# Reading a nanobody interface on a helix-turn-helix protein

A tyrosine sits at the end of a helix, just before a short loop, offering both an aromatic face and a polar hydroxyl. It is the landmark of the surface we examine on our target, a helix-turn-helix domain-containing protein from Pseudomonas aeruginosa.

Target sequence: GADPGRPAVARLQALLAERLAEPPDLDEMAEQVGLSKYHLLRAFKKATGLSPRQWSMQLRTRRALGLLRRGLAVGEVAHALGFADQSHLTRYFTSAYGISPGRYQRAVRG

The binder is a nanobody (VHH) of 114 residues.

Starting sequence: QVQLVESGGGLVQVGGSLRLSCVVSGSTISRYVMGWYRQAPGKRREMVADIFSNGLTDYAGSVKGRFTISRDNAKKTSYLQMNNVKPEDTGVYYCRLISSESYWGQGTQVTVSS

Predicted starting complex, target first:
């Protein structure tokens, strides 16, 4: 049959995307898919190359693009997506895209 | 000095396809964001697509699934493939390089005829 870790990873990705600002903790994730925490982390890393936390942070960072284009202030974007603060968003965004969120927003709206 | 030159604009029938090119001189493009914007008469210039240094892309909702942005860093060129064009796609299309400063091309006209 199919790799049992594969369907579990897909279910976790859907759950993380649905609860992006307030993600489930590891205990809840493990319960949701019927795996131990160890096997869950291992399966998720194998399938995605990332931990669930890293994966969630990348998704938050991607969604920031659209919110910035709609004109939400950088701090509002950080709050809406579950970043700790504006600086936290700025570090991840700049690392991912090579441009600060504020500068990107000014470029795409100007 | 950095210059951007768009080409490939013209008349295209509804449902047709057109490919725009933007050649950059005076700078590399590999580390920078390239974008395509458009402006219809009487409207503000709007973002159409961005392509980031790591190859990730982002699109305006009105063109997602129909347009594709790409880049060729060796040729210092950005492309916009426009498929299944609609009358609302008519406008002047501008290439943009976002580095330490923003640089714009002079624009190329796209006219979608019914």
């Amino acid at each position: 049959g199919a790799d049992p870790g594969r369907p579990a990873v897909a279910r976790l990705q859907a759950l993380l995307a649905e609860r992006l600002a307030e993600p489930p903790d590891l205990d809840e994730m493990a319960e949701q898919v019927g795996l131990s925490k160890y096997h869950l982390l291992r399966a998720f890393k194998k399938a995605t190359g990332l931990s669930p936390r890293q994966w969630s942070m990348q998704l938050r960072t991607r969604r920031a693009l659209g919110l910035l284009r709609r004109g939400l202030a950088v701090g509002e974007v950080a709050h809406a997506l579950g970043f700790a603060d504006q600086s936290h968003l700025t570090r991840y965004f700049t690392s991912a895209y090579g441009i600060s969120p504020g500068r990107y927003q000014r470029a795409v709206r100007g | 000095q950095v210059q951007l030159v768009e080409s490939g604009g013209g008349l295209v029938q509804v449902g047709g396809s057109l490919r725009l090119s933007c050649v950059v001189s005076g700078s590399t493009i590999s580390r920078y964001v390239m974008g395509w914007y458009r402006q219809a008469p009487g409207k503000r210039r709007e973002m159409v697509a961005d392509i980031f240094s790591n190859g990730l892309t982002d699109y305006a909702g009105s063109v997602k699934g129909r347009f594709t942005i790409s880049r060729d860093n060796a040729k210092k060129t950005s492309y916009l493939q426009m498929n299944n064009v609609k009358p609302e796609d008519t406008g002047v299309y501008y290439c943009r390089l976002i580095s330490s400063e923003s640089y714009w091309g002079q624009g190329t006209q796209v006219t979608v005829s019914s």

Every structure and every effect on binding here is a computational judgment, not a measurement. Numbering runs sequentially along each chain and follows no antibody scheme. Substitutions always belong to the binder, and each trial is compared with the reference, the best design so far. The first reference is the starting design, whose position on the target is uncertain.

## CDR2 and its neighbors

In trial 1, F52I+L56Q renders the binder less potent in predicted binding. CDR2 trades an aromatic ring for a branched aliphatic group, and a leucine for a polar amide. Neither design docks reliably, so we cannot point to a lost contact.

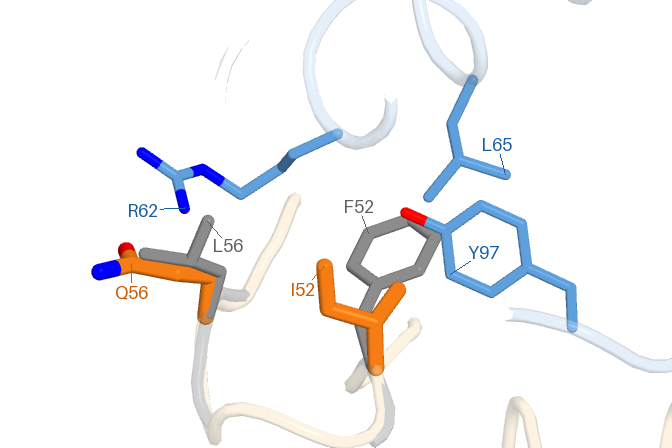
F52I+L56Q near target Arg62, Leu65 and Tyr97, with the old binder laid onto the new pose, old side chains gray, new ones orange and target residues blue. Dashes in these pictures mark polar contacts in a single prediction; the text follows the consensus of the predictions, so the two can differ.

Trial 2 brings D50E+F52I, which reduces modelled binding. Glutamate keeps the charge at CDR2 position 50 but holds it one carbon farther out. Both trials so far remove Phe52, yet each has a second substitution and no settled pose, so the ring's role stays open.

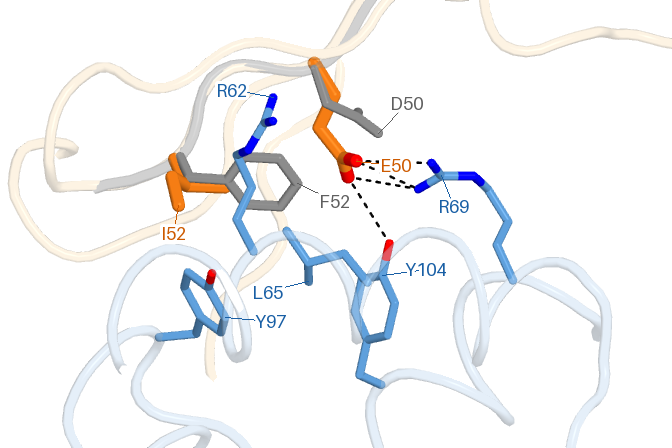
D50E+F52I near target Leu65, Arg69, Tyr97 and Tyr104, with the old binder laid onto the new pose.

Introduced in trial 3, D58M+R96G compromises the computed affinity. The pair removes a negative charge from CDR2 and a positive one from CDR3. The placement remains uncertain, and contacts offer no explanation.

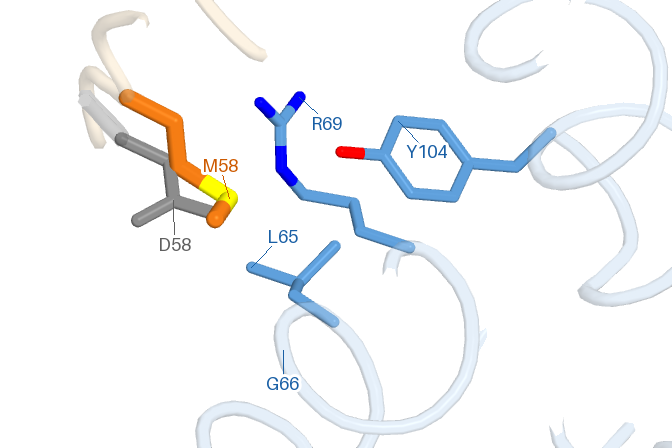
D58M with target Leu65, Gly66, Arg69 and Tyr104.

V33A, in trial 4, is expected to weaken binding. It trims two methyl groups from CDR1. Less hydrophobic surface is a plausible cause, although there is no dependable complex in which to check.

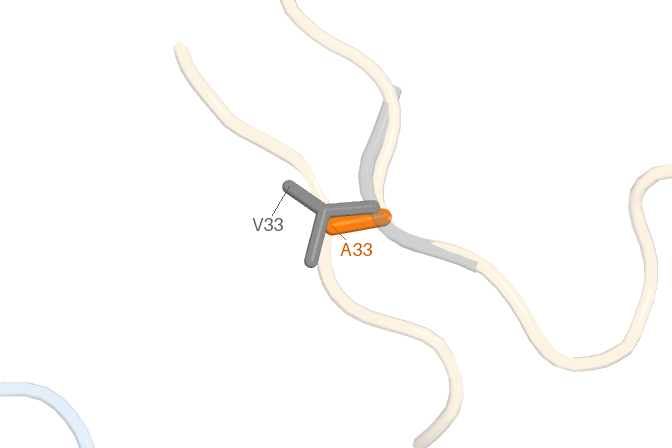
V33A, with the old binder laid onto the new pose and no target residue close enough to draw.

In the D58S+S99A variant of trial 5, predicted recognition of the target is poorer than in the reference. CDR2 loses a carboxylate and CDR3 a hydroxyl. With the docking still unresolved, their effects cannot be separated.

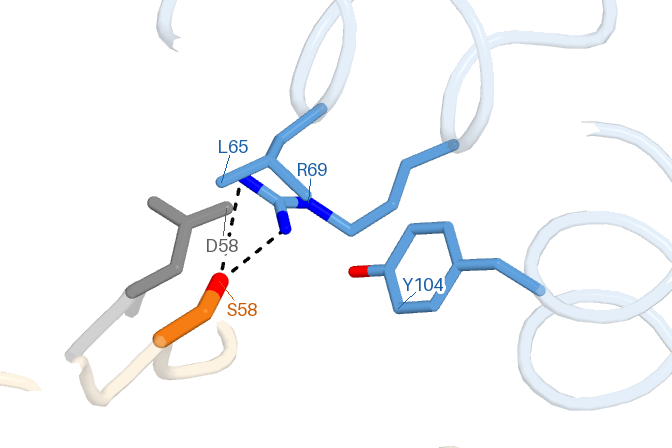
D58S with target Leu65, Arg69 and Tyr104.

## Around CDR3

In trial 6, I98F makes the binder less potent by prediction. This CDR3 position stays hydrophobic but becomes larger and flatter. The extra bulk does not settle the binder on the target.

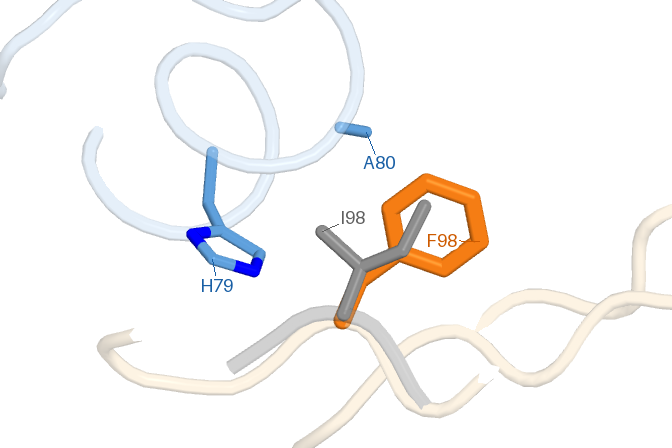
I98F near target His79 and Ala80, with the old binder laid onto the new pose.

Trial 7 tests V33P+I98F, which reduces computed binding. The same phenylalanine now comes with a CDR1 proline, which restricts the backbone and removes an amide hydrogen. Again there is no trustworthy pose, and the starting design remains the reference.

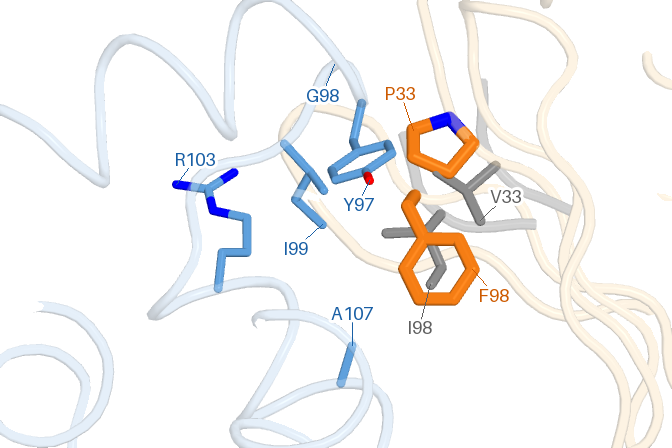
V33P+I98F with target Tyr97, Ile99, Arg103 and Ala107.

Introduced in trial 8, S99A+S102T gives a greatly improved predicted affinity. A well-defined complex now appears, in which CDR3 meets the helix bearing target Arg103. The backbone of binder Ala99 hydrogen-bonds to that arginine, as does binder Thr102. Arginine is a generous donor, well suited to backbone carbonyls and hydroxyl groups.

Since Ala99 bonds through its backbone, any benefit from its side chain may lie in shaping the loop. S99A also appeared in trial 5, with a different partner and the opposite result, and neither substitution is tested alone here. Both are carried forward in the new reference.

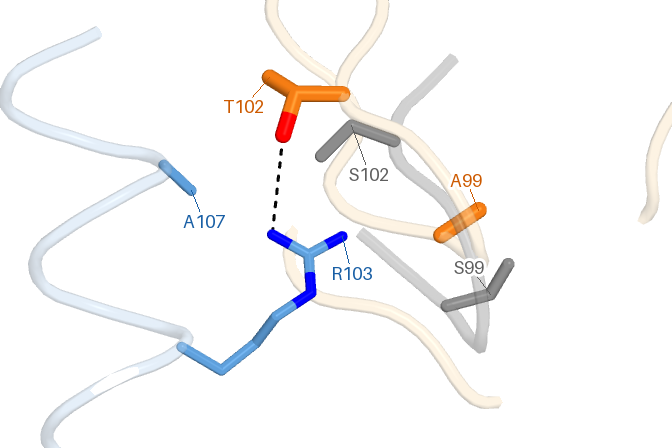
S99A+S102T with target Arg103 and Ala107.

L56M+E101Q, in trial 9, is expected to weaken binding. In CDR2, methionine rests against our landmark, target Tyr97, as leucine did. In CDR3, glutamine only grazes target Arg103, as glutamate did. The contacts therefore do not explain the decline, although a more flexible side chain or the loss of negative charge near an arginine could contribute.

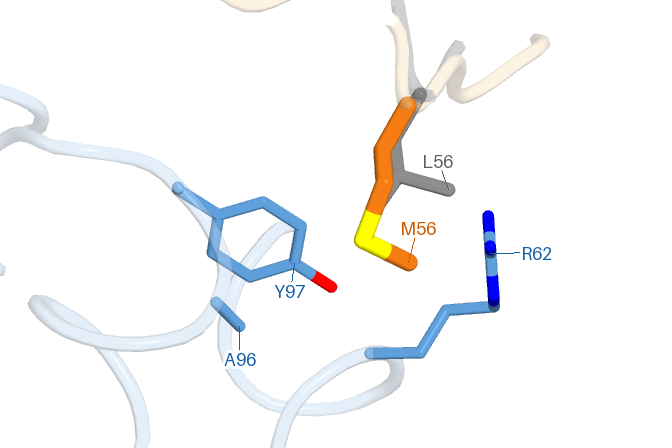
L56M with target Arg62, Ala96 and Tyr97.

In the I98D+A99H variant of trial 10, modelled recognition is far poorer than in the reference, and the defined pose is lost. Binder Ile98 had nestled against target Ile99 and Ala107, a nonpolar patch where a carboxylate would shed water with little compensation. Histidine also adds bulk where the Ala99 backbone bonds to target Arg103. Either change could be responsible.

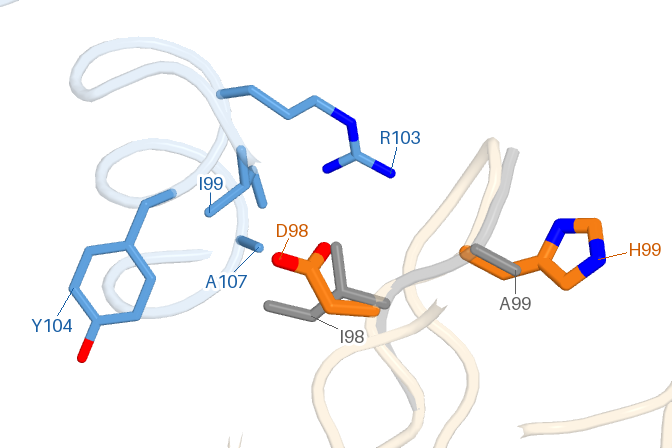
I98D+A99H near target Ile99, Arg103, Tyr104 and Ala107, with the variant laid onto the earlier design's pose.

## The CDR2 strand and its surroundings

In trial 11, T57L renders the binder far less potent in the prediction. Thr57 in CDR2 had made a backbone hydrogen bond to target Arg62, and the variant has no reliable placement. Leucine has the same backbone atoms, so the effect is probably indirect. Threonine branches at its beta carbon and favors extended strands, which may help present that backbone.

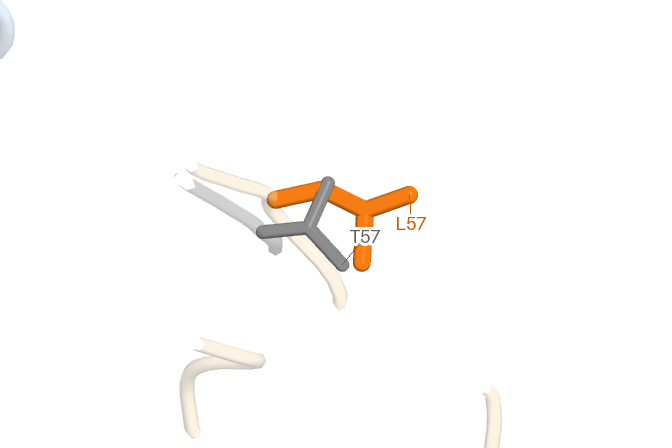
T57L, with no target residue close enough to draw.

Trial 12 introduces D58N+S100W, which sharply reduces predicted binding and leaves the docking uncertain. Binder Asp58 had formed a salt bridge with target Arg69 while lying against target Leu65. Asparagine has nearly the same shape but lacks the charge. Tryptophan, meanwhile, puts a large ring where CDR3 Ser100 only brushed target Arg103, so we cannot blame the charge alone.

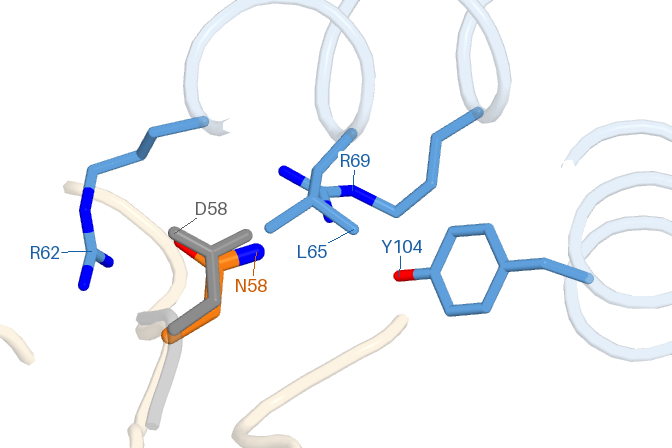
D58N with target Arg62, Leu65, Arg69 and Tyr104.

Introduced in trial 13, F52D+T102V severely compromises the computed affinity, and no stable placement remains. Binder Phe52 had sat against target Leu65, Tyr97 and Tyr104, a hydrophobic and aromatic cluster that suits a ring much better than a small acid. Valine mimics the shape of Thr102 but lacks a hydroxyl to offer target Arg103. Both losses are chemically plausible causes.

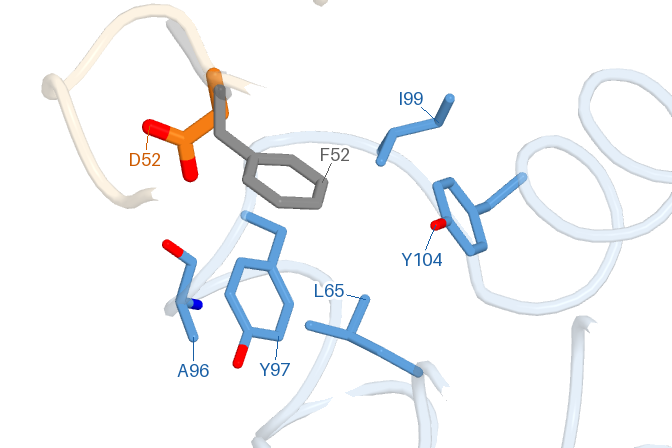
F52D near target Leu65, Tyr97, Ile99 and Tyr104, with the variant laid onto the earlier design's pose.

V33A returns in trial 14, on the current reference, and is expected to weaken binding. This time we can see what goes missing: binder Val33 touches target Ile99, whereas alanine keeps no consistent contact. The shorter side chain apparently cannot reach, which agrees with the direction of trial 4.

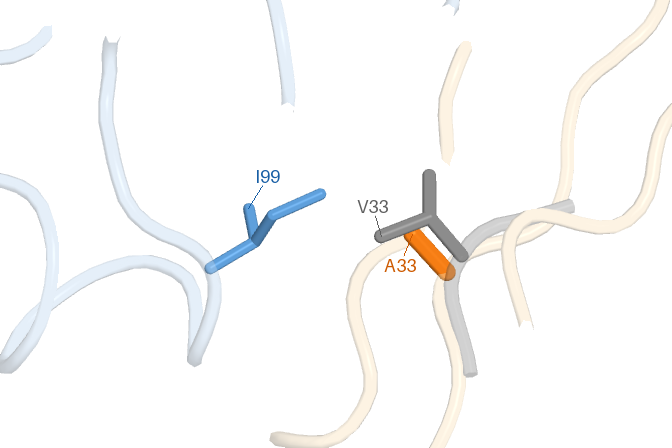
V33A with target Ile99.

In the D58G variant of trial 15, predicted recognition is far poorer than in the reference, and the pose becomes uncertain. This substitution isolates position 58. Glycine gives up both the salt bridge to target Arg69 and the contact with target Leu65, and it may loosen the strand too. Every variant that replaces Asp58, whether with methionine, serine, asparagine or glycine, fares worse, which suggests that the carboxylate matters.

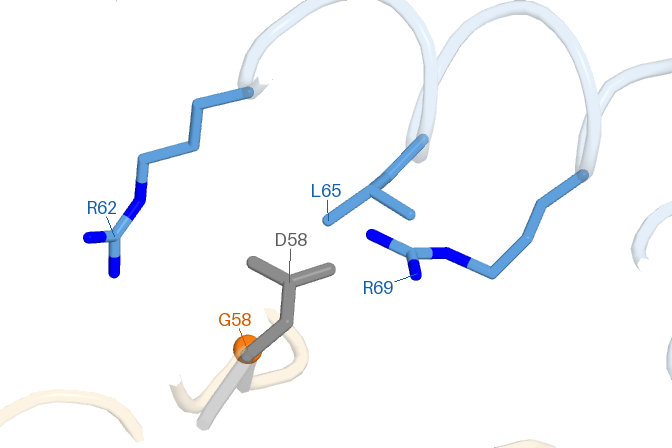
D58G with target Arg62, Leu65 and Arg69.

## The rim of the interface

In trial 16, R96I+S100D renders the binder far more potent in modelled binding. At the base of CDR3, Arg96 had only skimmed target Ala107 and Val108. Isoleucine settles against Ala107, a better chemical match for this nonpolar stretch of helix. Binder Asp100 stays at the fringe of target Arg103, as serine did, with no salt bridge.

Together the substitutions make the binder more negative, which may suit an arginine-rich site. We cannot divide the credit, and both pass into the new reference.

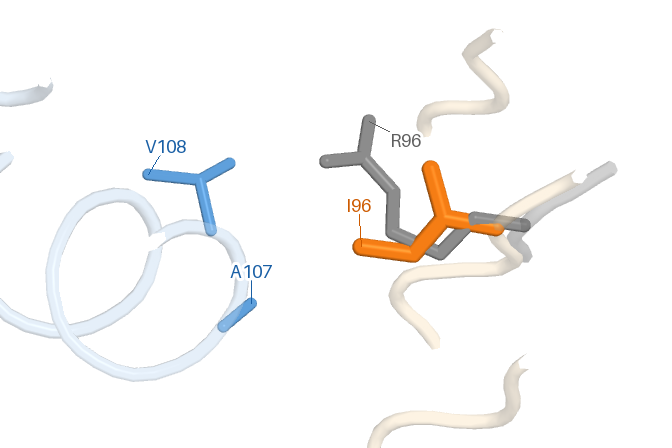
R96I with target Ala107 and Val108.

Trial 17 makes the single substitution N54T, which boosts predicted binding. In CDR2, Asn54 had hydrogen-bonded to the backbone of target Ala96. Threonine preserves that bond and also fits against target Ala96 and Tyr97, presumably because it carries a methyl group beside its hydroxyl.

The neighbors gain as well: binder Phe52 now reaches target Ile99, and binder Leu56 reaches target Ala96. The loop seems to seat more closely, and this variant becomes the reference.

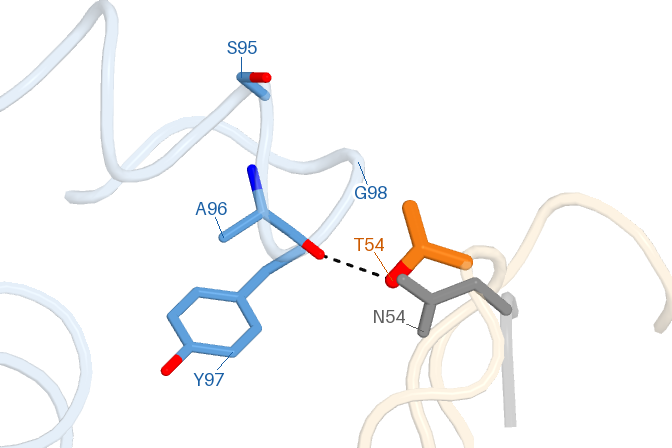
N54T with target Ser95, Ala96, Tyr97 and Gly98.

Introduced in trial 18, I96L+A99W compromises the computed affinity. Binder Ile96 makes only light contact with target Ala107 in the current reference, and leucine makes none that persists. Tryptophan lies against target Gly98 and Ile99, but the backbone hydrogen bond from position 99 to target Arg103 is gone.

Farther away, binder Tyr37 loses its packing with target Val108, and binder Asp50 its packing with target Tyr104. The large ring may shift the whole binder, although I96L could share the responsibility. A new local contact can come at a cost elsewhere.

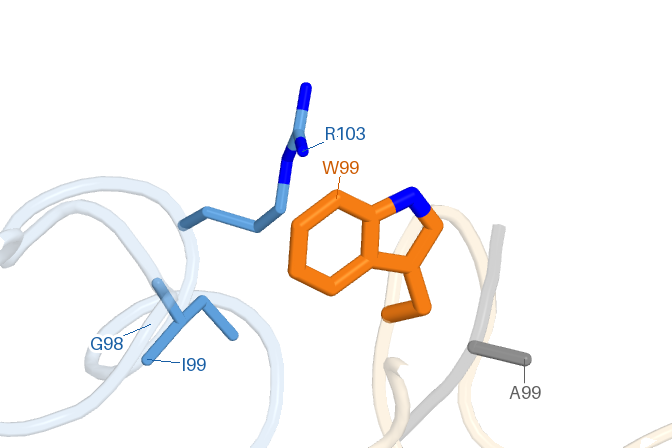
A99W with target Gly98, Ile99 and Arg103.

## The assembled interface

The best design is the one from trial 17, carrying N54T+R96I+S99A+S100D+S102T. Its predicted binding is far better than that of the start, and its interface is modelled with confidence.

Final sequence: QVQLVESGGGLVQVGGSLRLSCVVSGSTISRYVMGWYRQAPGKRREMVADIFSTGLTDYAGSVKGRFTISRDNAKKTSYLQMNNVKPEDTGVYYCILIADETYWGQGTQVTVSS

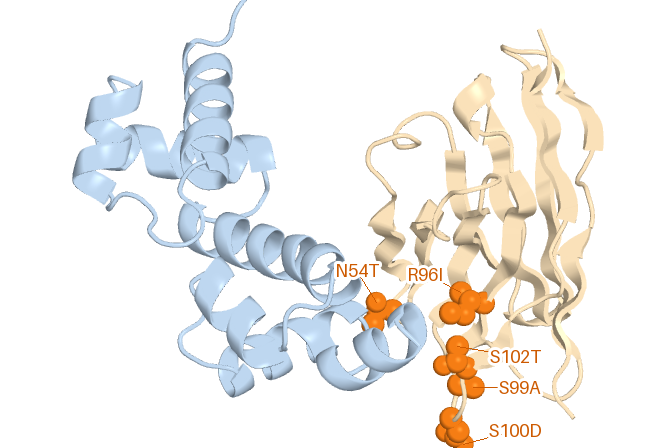
The whole final complex, with the target pale blue, the binder pale orange and the side chains that differ from the start as orange spheres.

## What the target wants from a binder

The predictions favor acidic side chains opposite the target's Arg62 and Arg69. In the final complex, binder Asp58 forms salt bridges with both, while Asp50 pairs with Arg69 and hydrogen-bonds to target Tyr104. Threonine is favored at binder position 57, where the backbone bonds to target Arg62.

Beside these charges, the models favor close nonpolar packing. Binder Phe52 supplies a ring to target Leu65, Tyr97, Ile99 and Tyr104. Thr54 and Leu56 cover target Ala96 and Tyr97, with Thr54 also satisfying the target backbone. Binder Val33 reaches target Ile99, and the framework residues Tyr37 and Met47 rest against target Val108 and Arg69, respectively.

In CDR3, the favored pattern is aliphatic at 96 and 98, small at 99, acidic at 100 and threonine at 102, although most of this evidence comes from paired substitutions. The Ala99 backbone bonds to target Arg103. Ile98 lies against target Ala107, as does Thr102, whose earlier hydrogen bond is absent from the final model.

The clearest things to avoid, according to the predictions, are removing the side chain of Asp58, putting leucine at 57 and shortening Val33. The paired trials also argue against acids at the hydrophobic positions 52 and 98, and against bulky rings at 99 and 100.